# A nanobody against bacterial methenyltetrahydrofolate cyclohydrolase

This site on bacterial methenyltetrahydrofolate cyclohydrolase poses a problem of mixed chemistry. Hydrophobic side chains from helices and strands lie beside acidic residues and loops rich in glycine and proline. A binder has to cover the nonpolar surface while finding partners for the polar groups it takes out of water.

The target sequence is: MPPAKDVDGVSFSQQGRLALGQPDIAPSTPLGGLLLLRHYGIEVAGRHAVVIGRSPVVGRPLALLLLAADATVTICHSRTRNLADITRQADILLAAAGQPGLVTPDMVKPGTVVVDFGVSVIDGKLVGDVDPAVSERAGALTPVPGGTGPVTTAGLACNLLHLAGLWPDWPPR

The starting nanobody (VHH) is: DVQLQASGGGSVQAGGSLRLSCVASQNIIGISYVGWYRQVPGSQRERVALIGGGAIRYAGSVEGRFTISRDNAKNSIYLQMNNLKPEDSAVYYCRAFNFLNYWGQGTQVTVSS

Structure prediction before any mutation:
């Protein structure tokens, strides 16, 4: 995909820029997560952000966006040993593994900000990576559906404005 | 600034029914995890019913007797409580959770034997 037509920031060129700390645009799903945190006034800089998942569309660019925003980032995946011990350290836990119900209440410390990027279909319904009961322990949790989806659309629109030259300060740091 | 207004509580004899309602001040019910919780004095607030994650979850003590539902067009959450027992007496709180946690003010349910 040519970089000029990559409005969702998934090309090698766009992801390479992000990895080098020189982002032009970024994938809309993880970018939507950052926009959501910013909207709610959640400081990312200096916080321990734990990302579960490392896909090129969500987990990897998400970790790089968090790093660019001065977070301390831990990246976890299906081969991570003792995942719950790691996730309990998170100030911000971001689930992007595509595994329904992976994150349970015992995997977060009280007050953790949890962003659920998981979207799976089970019996015709959308299900996230985070057990809804986590909402009873977390300080904040995005639901599925209704959490990151609308902000992903906003992220795509902002990418388009930036590429059109109408928003040169995009993406936000 | 989202407010939840719970209503429908009251006194009823054992075996009776009540229907609790909860109306949100903003159009958030369709994009939230929603539920009902209850608390008796001296105890922790306990989950009664939760809609989220593609499923409905009930406390074992109320399963088969209580039904949670929502009406996204009316921005409302409901709890139909049938075959009420004295141990169901509590203050019932509705909850909507869309990134932030929103609680209703509570409505008292009292079941006499």
């Amino acid at each position: 995909m040519p970089p000029a037509k990559d409005v969702d920031g998934v090309s090698f060129s766009q992801q390479g820029r992000l990895a080098l700390g020189q982002p032009d645009i970024a994938p809309s799903t993880p970018l939507g997560g950052l926009l959501l945190l910013r909207h709610y006034g959640i400081e990312v800089a200096g916080r321990h952000a734990v990302v579960i998942g490392r896909s090129p569309v969500v987990g990897r660019p998400l970790a790089l966006l968090l790093l660019a925003a001065d977070a301390t980032v831990t990246i976890c995946h299906s081969r991570t040993r003792n995942l719950a011990d790691i996730t309990r350290q998170a100030d911000i836990l971001l689930a992007a593994a595509g595994q329904p119900g992976l994150v349970t209440p015992d995997m977060v410390k009280p007050g953790t900000v949890v962003v659920d990027f998981g979207v799976s279909v089970i019996d015709g319904k959308l299900v996230g990576d985070v057990d809804p009961a986590v909402s009873e322990r977390a300080g904040a949790l995005t639901p599925v559906p209704g959490g990151t989806g609308p902000v992903t659309t906003a992220g795509l629109a902002c990418n388009l404005l930036h590429l059109a030259g109408l928003w040169p300060d995009w993406p936000p740091r | 600034d989202v407010q939840l207004q719970a209503s429908g509580g009251g006194s009823v004899q054992a075996g009776g029914s009540l229907r609790l309602s909860c109306v949100a001040s903003q159009n958030i019910i369709g994009i939230s995890y929603v539920g009902w919780y209850r608390q008796v004095p001296g105890s922790q607030r306990e989950r009664v019913a939760l809609i989220g994650g593609g499923a409905i979850r009930y406390a074992g003590s109320v399963e088969g007797r209580f039904t949670i539902s929502r009406d996204n067009a009316k921005n409302s959450i409901y709890l139909q409580m049938n075959n009420l027992k004295p141990e169901d007496s509590a203050v019932y709180y509705c909850r909507a959770f869309n990134f932030l946690n929103y609680w209703g003010q509570g409505t008292q349910v009292t079941v006499s034997s």

Residues are numbered sequentially along each chain, without an antibody numbering scheme. All structures and effects described here are a structural model's predictions, plausible but untested by experiment. Each mutant is made from, and compared with, the best design so far, which we call the parent.

## CDR3 and CDR1 along the target's Leu141 strand

When F99V is introduced into CDR3 of the parent, predicted binding is essentially unchanged. Phe99 lies against the target's Leu36, Tyr40, Ile42, Val113, Ala140 and Thr142. Valine keeps Leu36, Tyr40 and Thr142, along with the main-chain hydrogen bond to the target's Leu141, which suggests that the ring's extra reach adds little. We stay with Phe99.

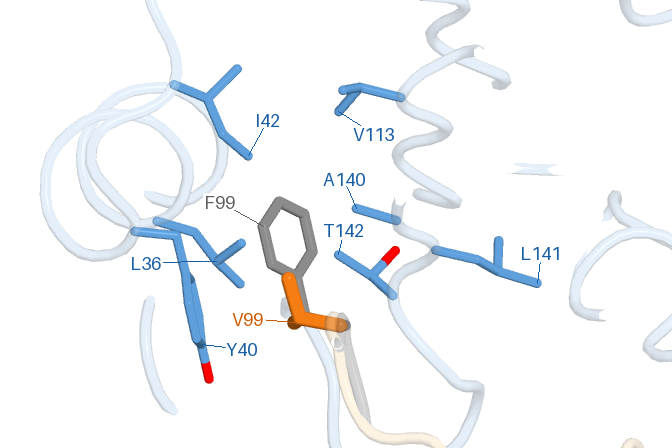
F99V near the target's Leu36, Tyr40 and Leu141, with the old side chain gray, the new one orange and target residues blue. Here and below, any dashes link polar atoms that lie close in one sampled model; only those that persist from model to model count as bonds in the text.

If we introduce Y33L in CDR1, we see much looser predicted binding. Tyr33 covers the target's Pro132, Leu141 and Pro143 and hydrogen-bonds to the backbone of Val144. The mutant cannot be placed reliably on the target, so there are no new contacts to compare. Leucine may be the wrong shape for this spot, and the parent keeps its tyrosine.

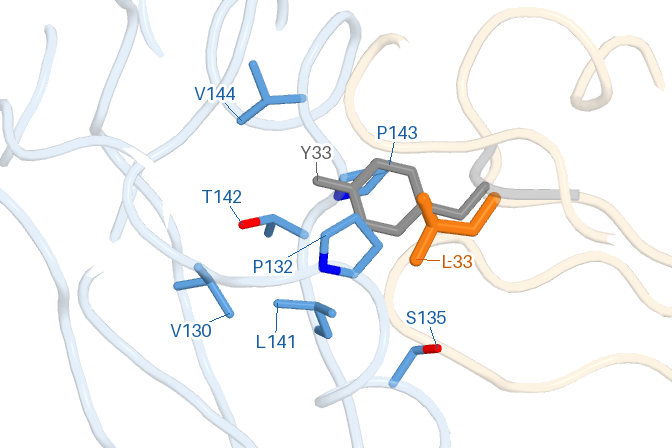
Y33L with the target's Pro132, Leu141, Pro143 and Val144.

Probably, S32N leaves the nanobody binding far less tightly, according to the model. Ser32, also in CDR1, has no persistent contact with the target, and the mutant has no trustworthy bound arrangement, so contacts do not explain the loss. Asparagine might disturb the conformation of the loop. Ser32 stays.

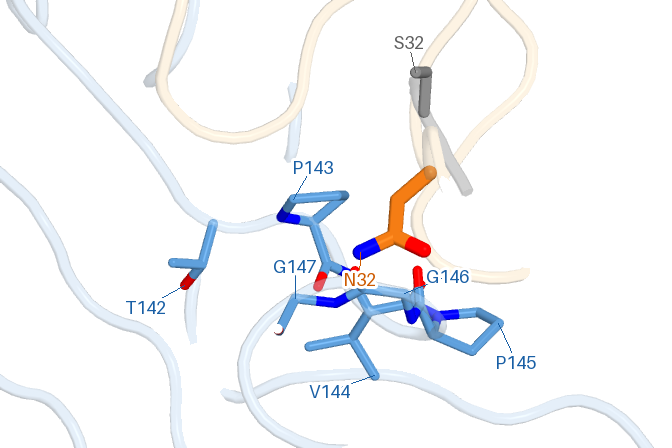
S32N laid onto the parent's pose, beside the target's Thr142 to Gly147.

Now take L100G, in CDR3. It greatly helps predicted binding. Leu100 rests against the target's Tyr40, and glycine gives up that contact while the interface adjusts elsewhere. In CDR2, Gly53 gains a main-chain hydrogen bond to the target's Gly128, and Ala55 meets the target's Pro132. The binder's Tyr33 picks up Ser135 on the target but loses its bond to Val144, while the binder's Arg95 keeps only its bond to the Ser135 backbone.

Removing the side chain, or making the loop more flexible, may let the whole nanobody seat better. This mutant becomes the parent.

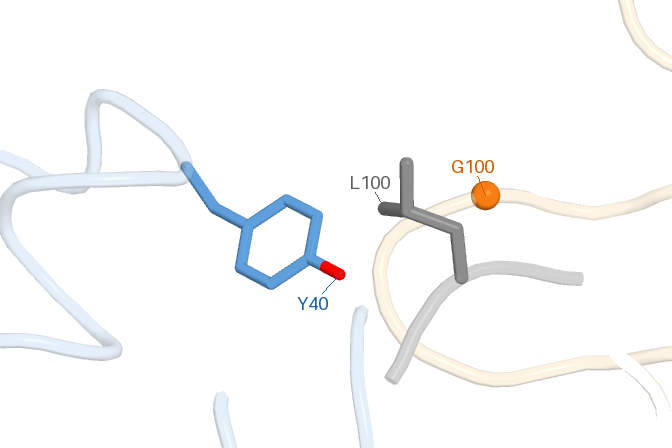
L100G beside the target's Tyr40.

## The surface around the target's Pro132 and Pro143

When L50Y is introduced into CDR2 of this parent, predicted binding is severely weakened. Leu50 sits against the target's Pro132, and with tyrosine there the model finds no convincing complex. A plausible reading is that a long, rigid ring cannot fit where leucine does. We keep Leu50.

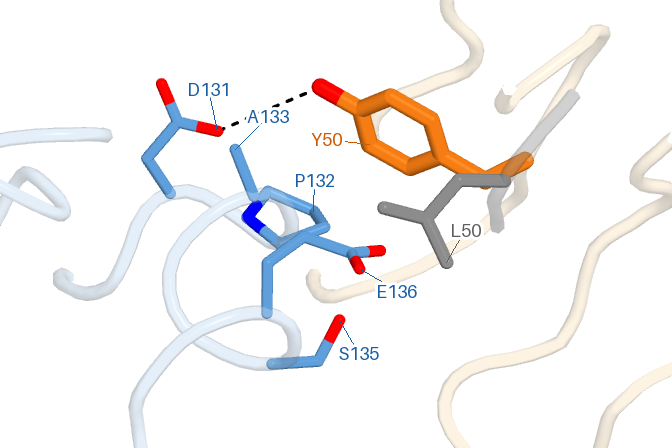
L50Y with the target's Asp131, Pro132, Ala133 and Glu136.

If we introduce I31F in CDR1, computed binding holds steady. In this parent Ile31 only grazes the target's Tyr40, Pro143 and Gly146, and phenylalanine just brushes Pro143 and Pro150. Neither side chain seems to bury much surface, and the mutation is not carried forward.

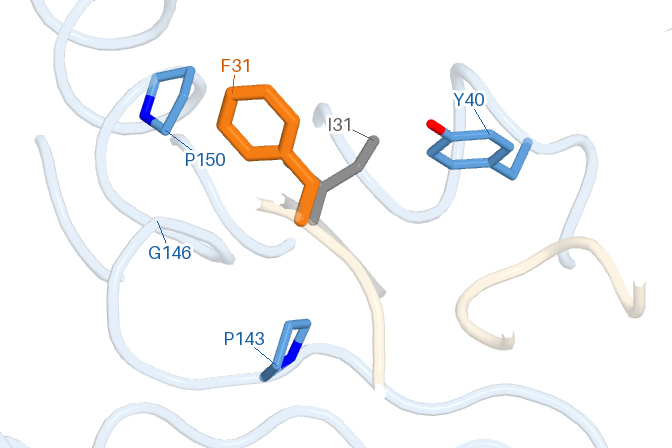
I31F with the target's Tyr40, Pro143, Gly146 and Pro150.

Y33W is expected to leave the nanobody binding less tightly. Tryptophan keeps the tyrosine's contacts with the target's Pro132, Ser135, Leu141, Thr142 and Pro143, and adds Val130. Touching more of the target need not mean fitting it better, and the bulky indole may crowd this part of the interface. The parent is unchanged.

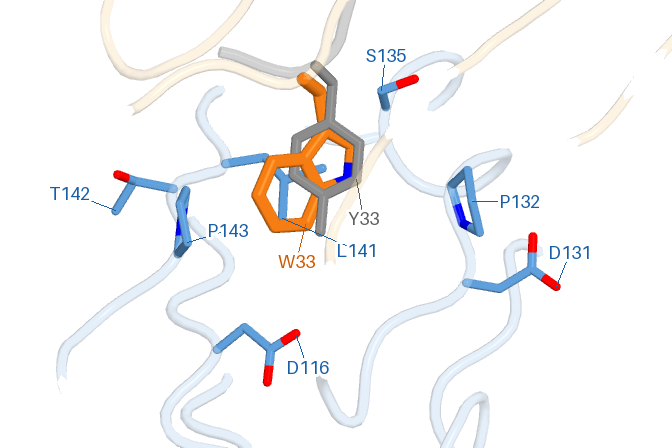
Y33W with the target's Pro132, Ser135, Leu141 and Pro143.

Consider F97I, in CDR3. It badly hurts predicted binding. Phe97 spreads across the target's Ser135, Ala138, Gly139, Ala140 and Leu141, whereas the mutant has no dependable placement. Isoleucine branches right next to the backbone, which may be awkward against a surface made largely of small residues and main chain. Phe97 is retained.

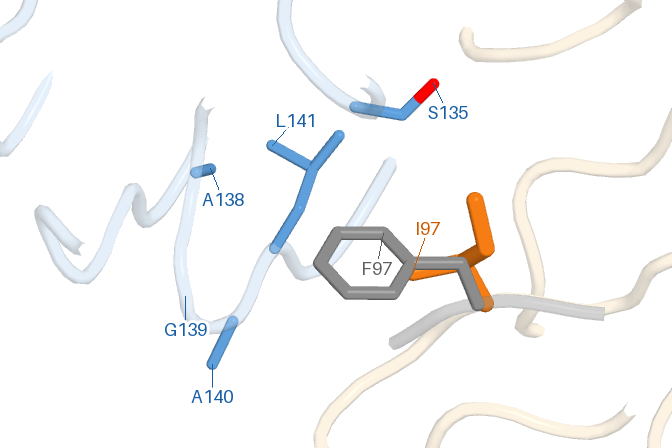
F97I with the target's Ser135 and Ala138 to Leu141.

When Y33I is introduced into the parent, predicted binding improves. Isoleucine holds on to the target's Pro132, Ser135, Leu141 and Pro143 and lets go of Thr142. Nearby, the binder's Ile31 settles against the target's Gly146. CDR2 exchanges a main-chain hydrogen bond, losing the one from Gly53 to the target's Gly128 and gaining one from Gly54 to the target's Leu126.

Small size alone is an unlikely explanation, since leucine fares so poorly here. Isoleucine's branching may suit this position, although leucine is tested on a parent that still has Leu100, so the comparison is imperfect. Y33I joins L100G in the parent.

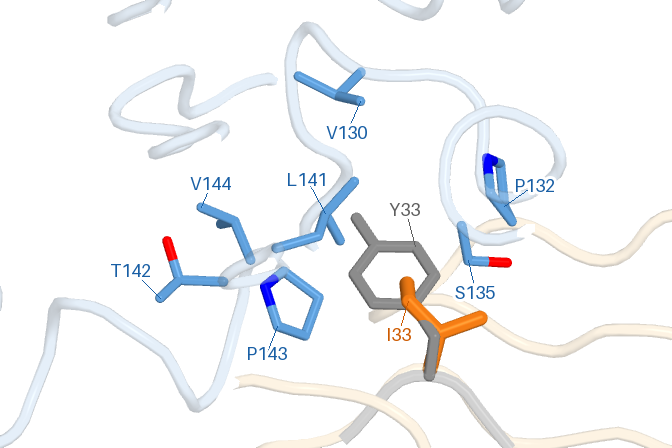
Y33I with the target's Pro132, Ser135, Leu141 and Pro143.

## The target's loops and the rim of the site

If we introduce A55M in CDR2, we see tighter predicted binding. Ala55 reaches only the target's Pro132, while methionine also extends to Gly101, Val127 and Asp131. The main-chain bond from the binder's Gly53 to Gly128 returns, and that from Gly54 to Leu126 goes. The long, flexible side chain probably covers nonpolar surface that alanine leaves open. Met55 is carried forward.

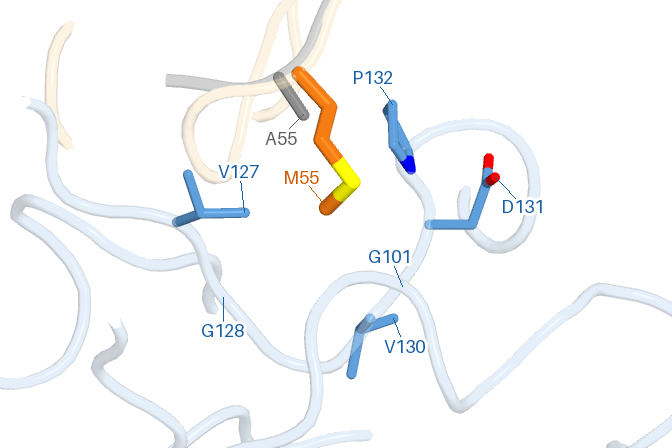
A55M with the target's Gly101, Val127, Asp131 and Pro132.

Probably, F97L leaves the nanobody binding about as tightly in the model. Of the ring's contacts with the target's Ser135 and Ala138 to Leu141, leucine retains only Ser135, so the contacts do not explain the tolerance. Leucine, like phenylalanine, is unbranched at the beta carbon, which may distinguish it from isoleucine, though those mutants have different parents. We keep Phe97.

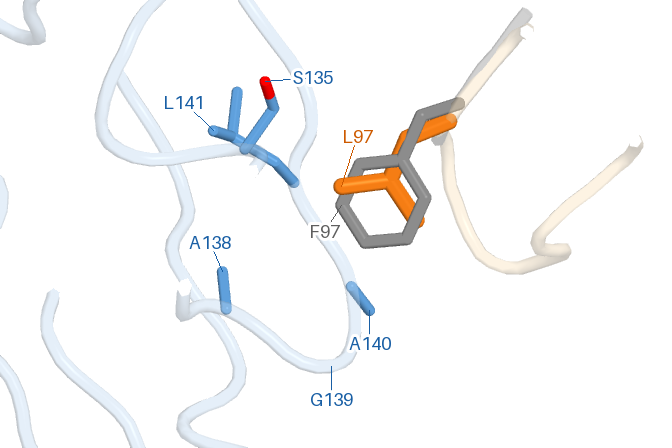
F97L with the target's Ser135 and Ala138 to Leu141.

Let's turn to G53S, in CDR2. It makes no real difference to predicted binding. Serine preserves the glycine's main-chain hydrogen bonds to the target's Gly128 and Val144, and its hydroxyl adds a bond to the Val144 backbone. That bond may only repay the cost of taking the hydroxyl out of water. Gly53 stays.

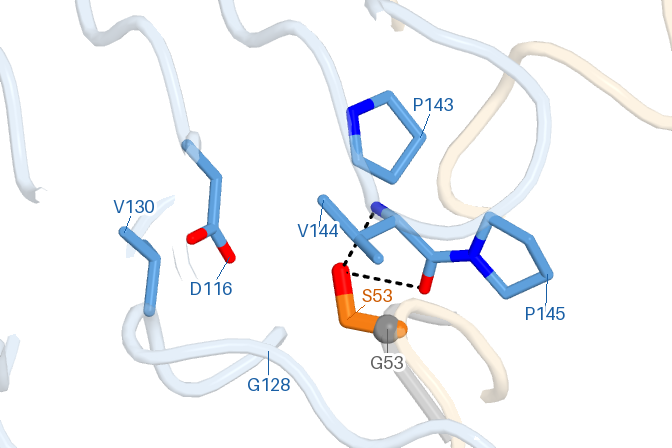
G53S with the target's Gly128, Val144 and Pro145.

When I31F is introduced into the present parent, which carries Ile33 and Met55, predicted binding is again essentially unchanged. Isoleucine and phenylalanine both lean on the target's Gly146, and the larger ring finds no further partner. The parent keeps Ile31.

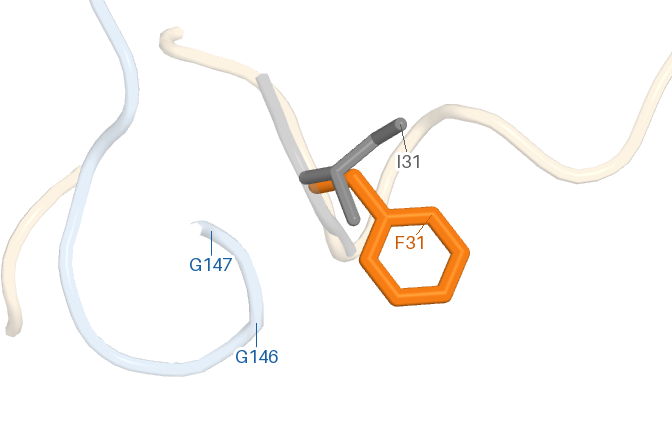
I31F beside the target's Gly146 and Gly147.

If we introduce G30A in CDR1, modelled binding stays level. Gly30 skims the target's Pro145, Gly146 and Gly147, and alanine makes similarly faint contact with Pro145 and Gly146. A methyl group this far out appears to be tolerated without being useful, and it is not adopted.

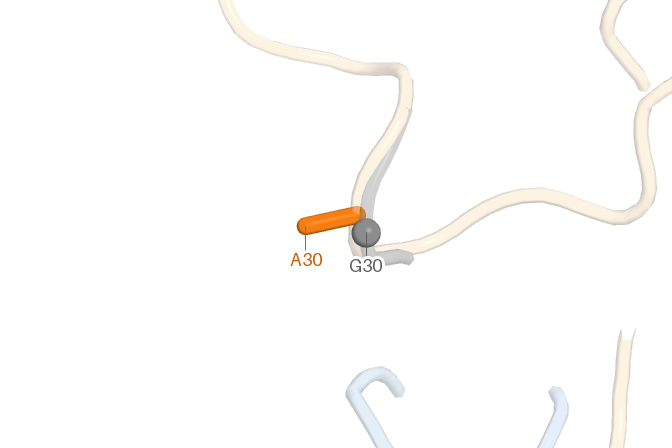
G30A, with no target residue close enough to be drawn.

G54N, in CDR2, is expected to leave the nanobody binding about as tightly as the parent. Gly54 makes only glancing contact with the target's Lys125 to Val127, Val144 and Pro145. Asparagine lies against Lys125 and hydrogen-bonds to the Leu126 backbone. Elsewhere in the binder, however, Ile31 leaves the target's Gly146, Gly53 loses its bond to Gly128, and Met55 leaves Asp131. The gains and losses plausibly cancel, and Gly54 remains.

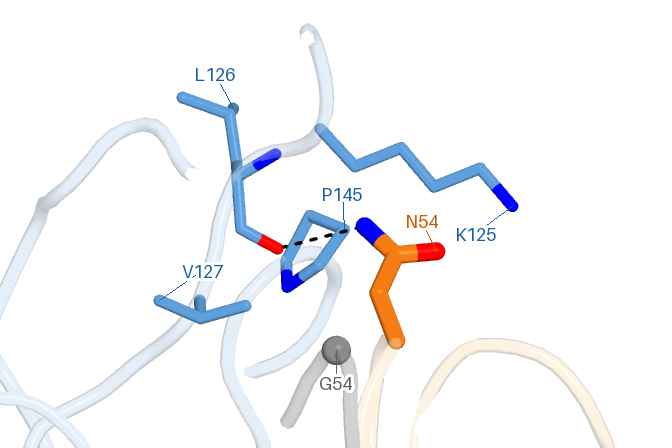
G54N with the target's Lys125, Leu126, Val127 and Pro145.

## The whole interface

The best design carries Y33I, A55M and L100G. It is predicted to bind far better than the starting nanobody, and its interface is modelled with confidence.

Its sequence is: DVQLQASGGGSVQAGGSLRLSCVASQNIIGISIVGWYRQVPGSQRERVALIGGGMIRYAGSVEGRFTISRDNAKNSIYLQMNNLKPEDSAVYYCRAFNFGNYWGQGTQVTVSS

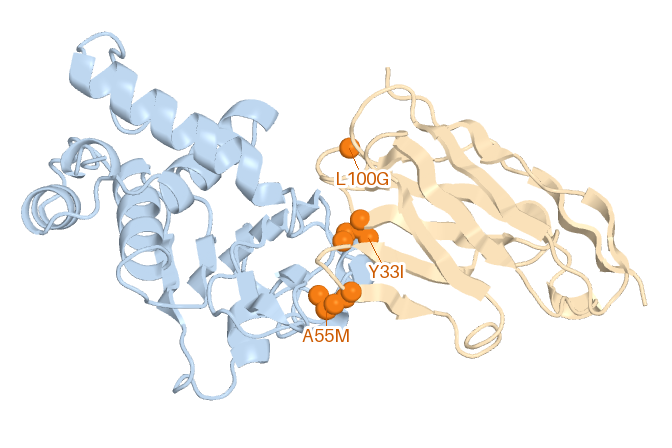
The final complex, with the target pale blue, the binder pale orange and the side chains that differ from the start as orange spheres.

The predictions favor closely fitted aliphatic side chains around the target's Pro132: isoleucine at binder position 33, leucine at 50 and the longer methionine at 55. In CDR3, Phe97 covers the target's Ala138 to Leu141 and Phe99 the hydrophobic patch around Leu36 and Tyr40, though leucine at 97 or valine at 99 serves about as well. Glycine is favored over leucine at 100, despite having no lasting contact of its own.

Polar contacts surround this core. The binder's Arg47 and Tyr37 engage the target's Glu136, Arg57 pairs with the target's Asp131, and Arg95 bonds to its Ser135 backbone, although no mutant tests their importance. The main chain of Gly53 bonds to the target's Gly128 and Val144, and that of Asn98 to its Leu141.

The predictions argue against tyrosine at binder position 50, leucine or tryptophan at 33, isoleucine at 97 and asparagine at 32. Extra bulk at 30 or 31 and extra hydrogen bonds at 53 or 54 bring no clear return. Above all, they favor hydrophobic side chains of the right shape at the center of the site.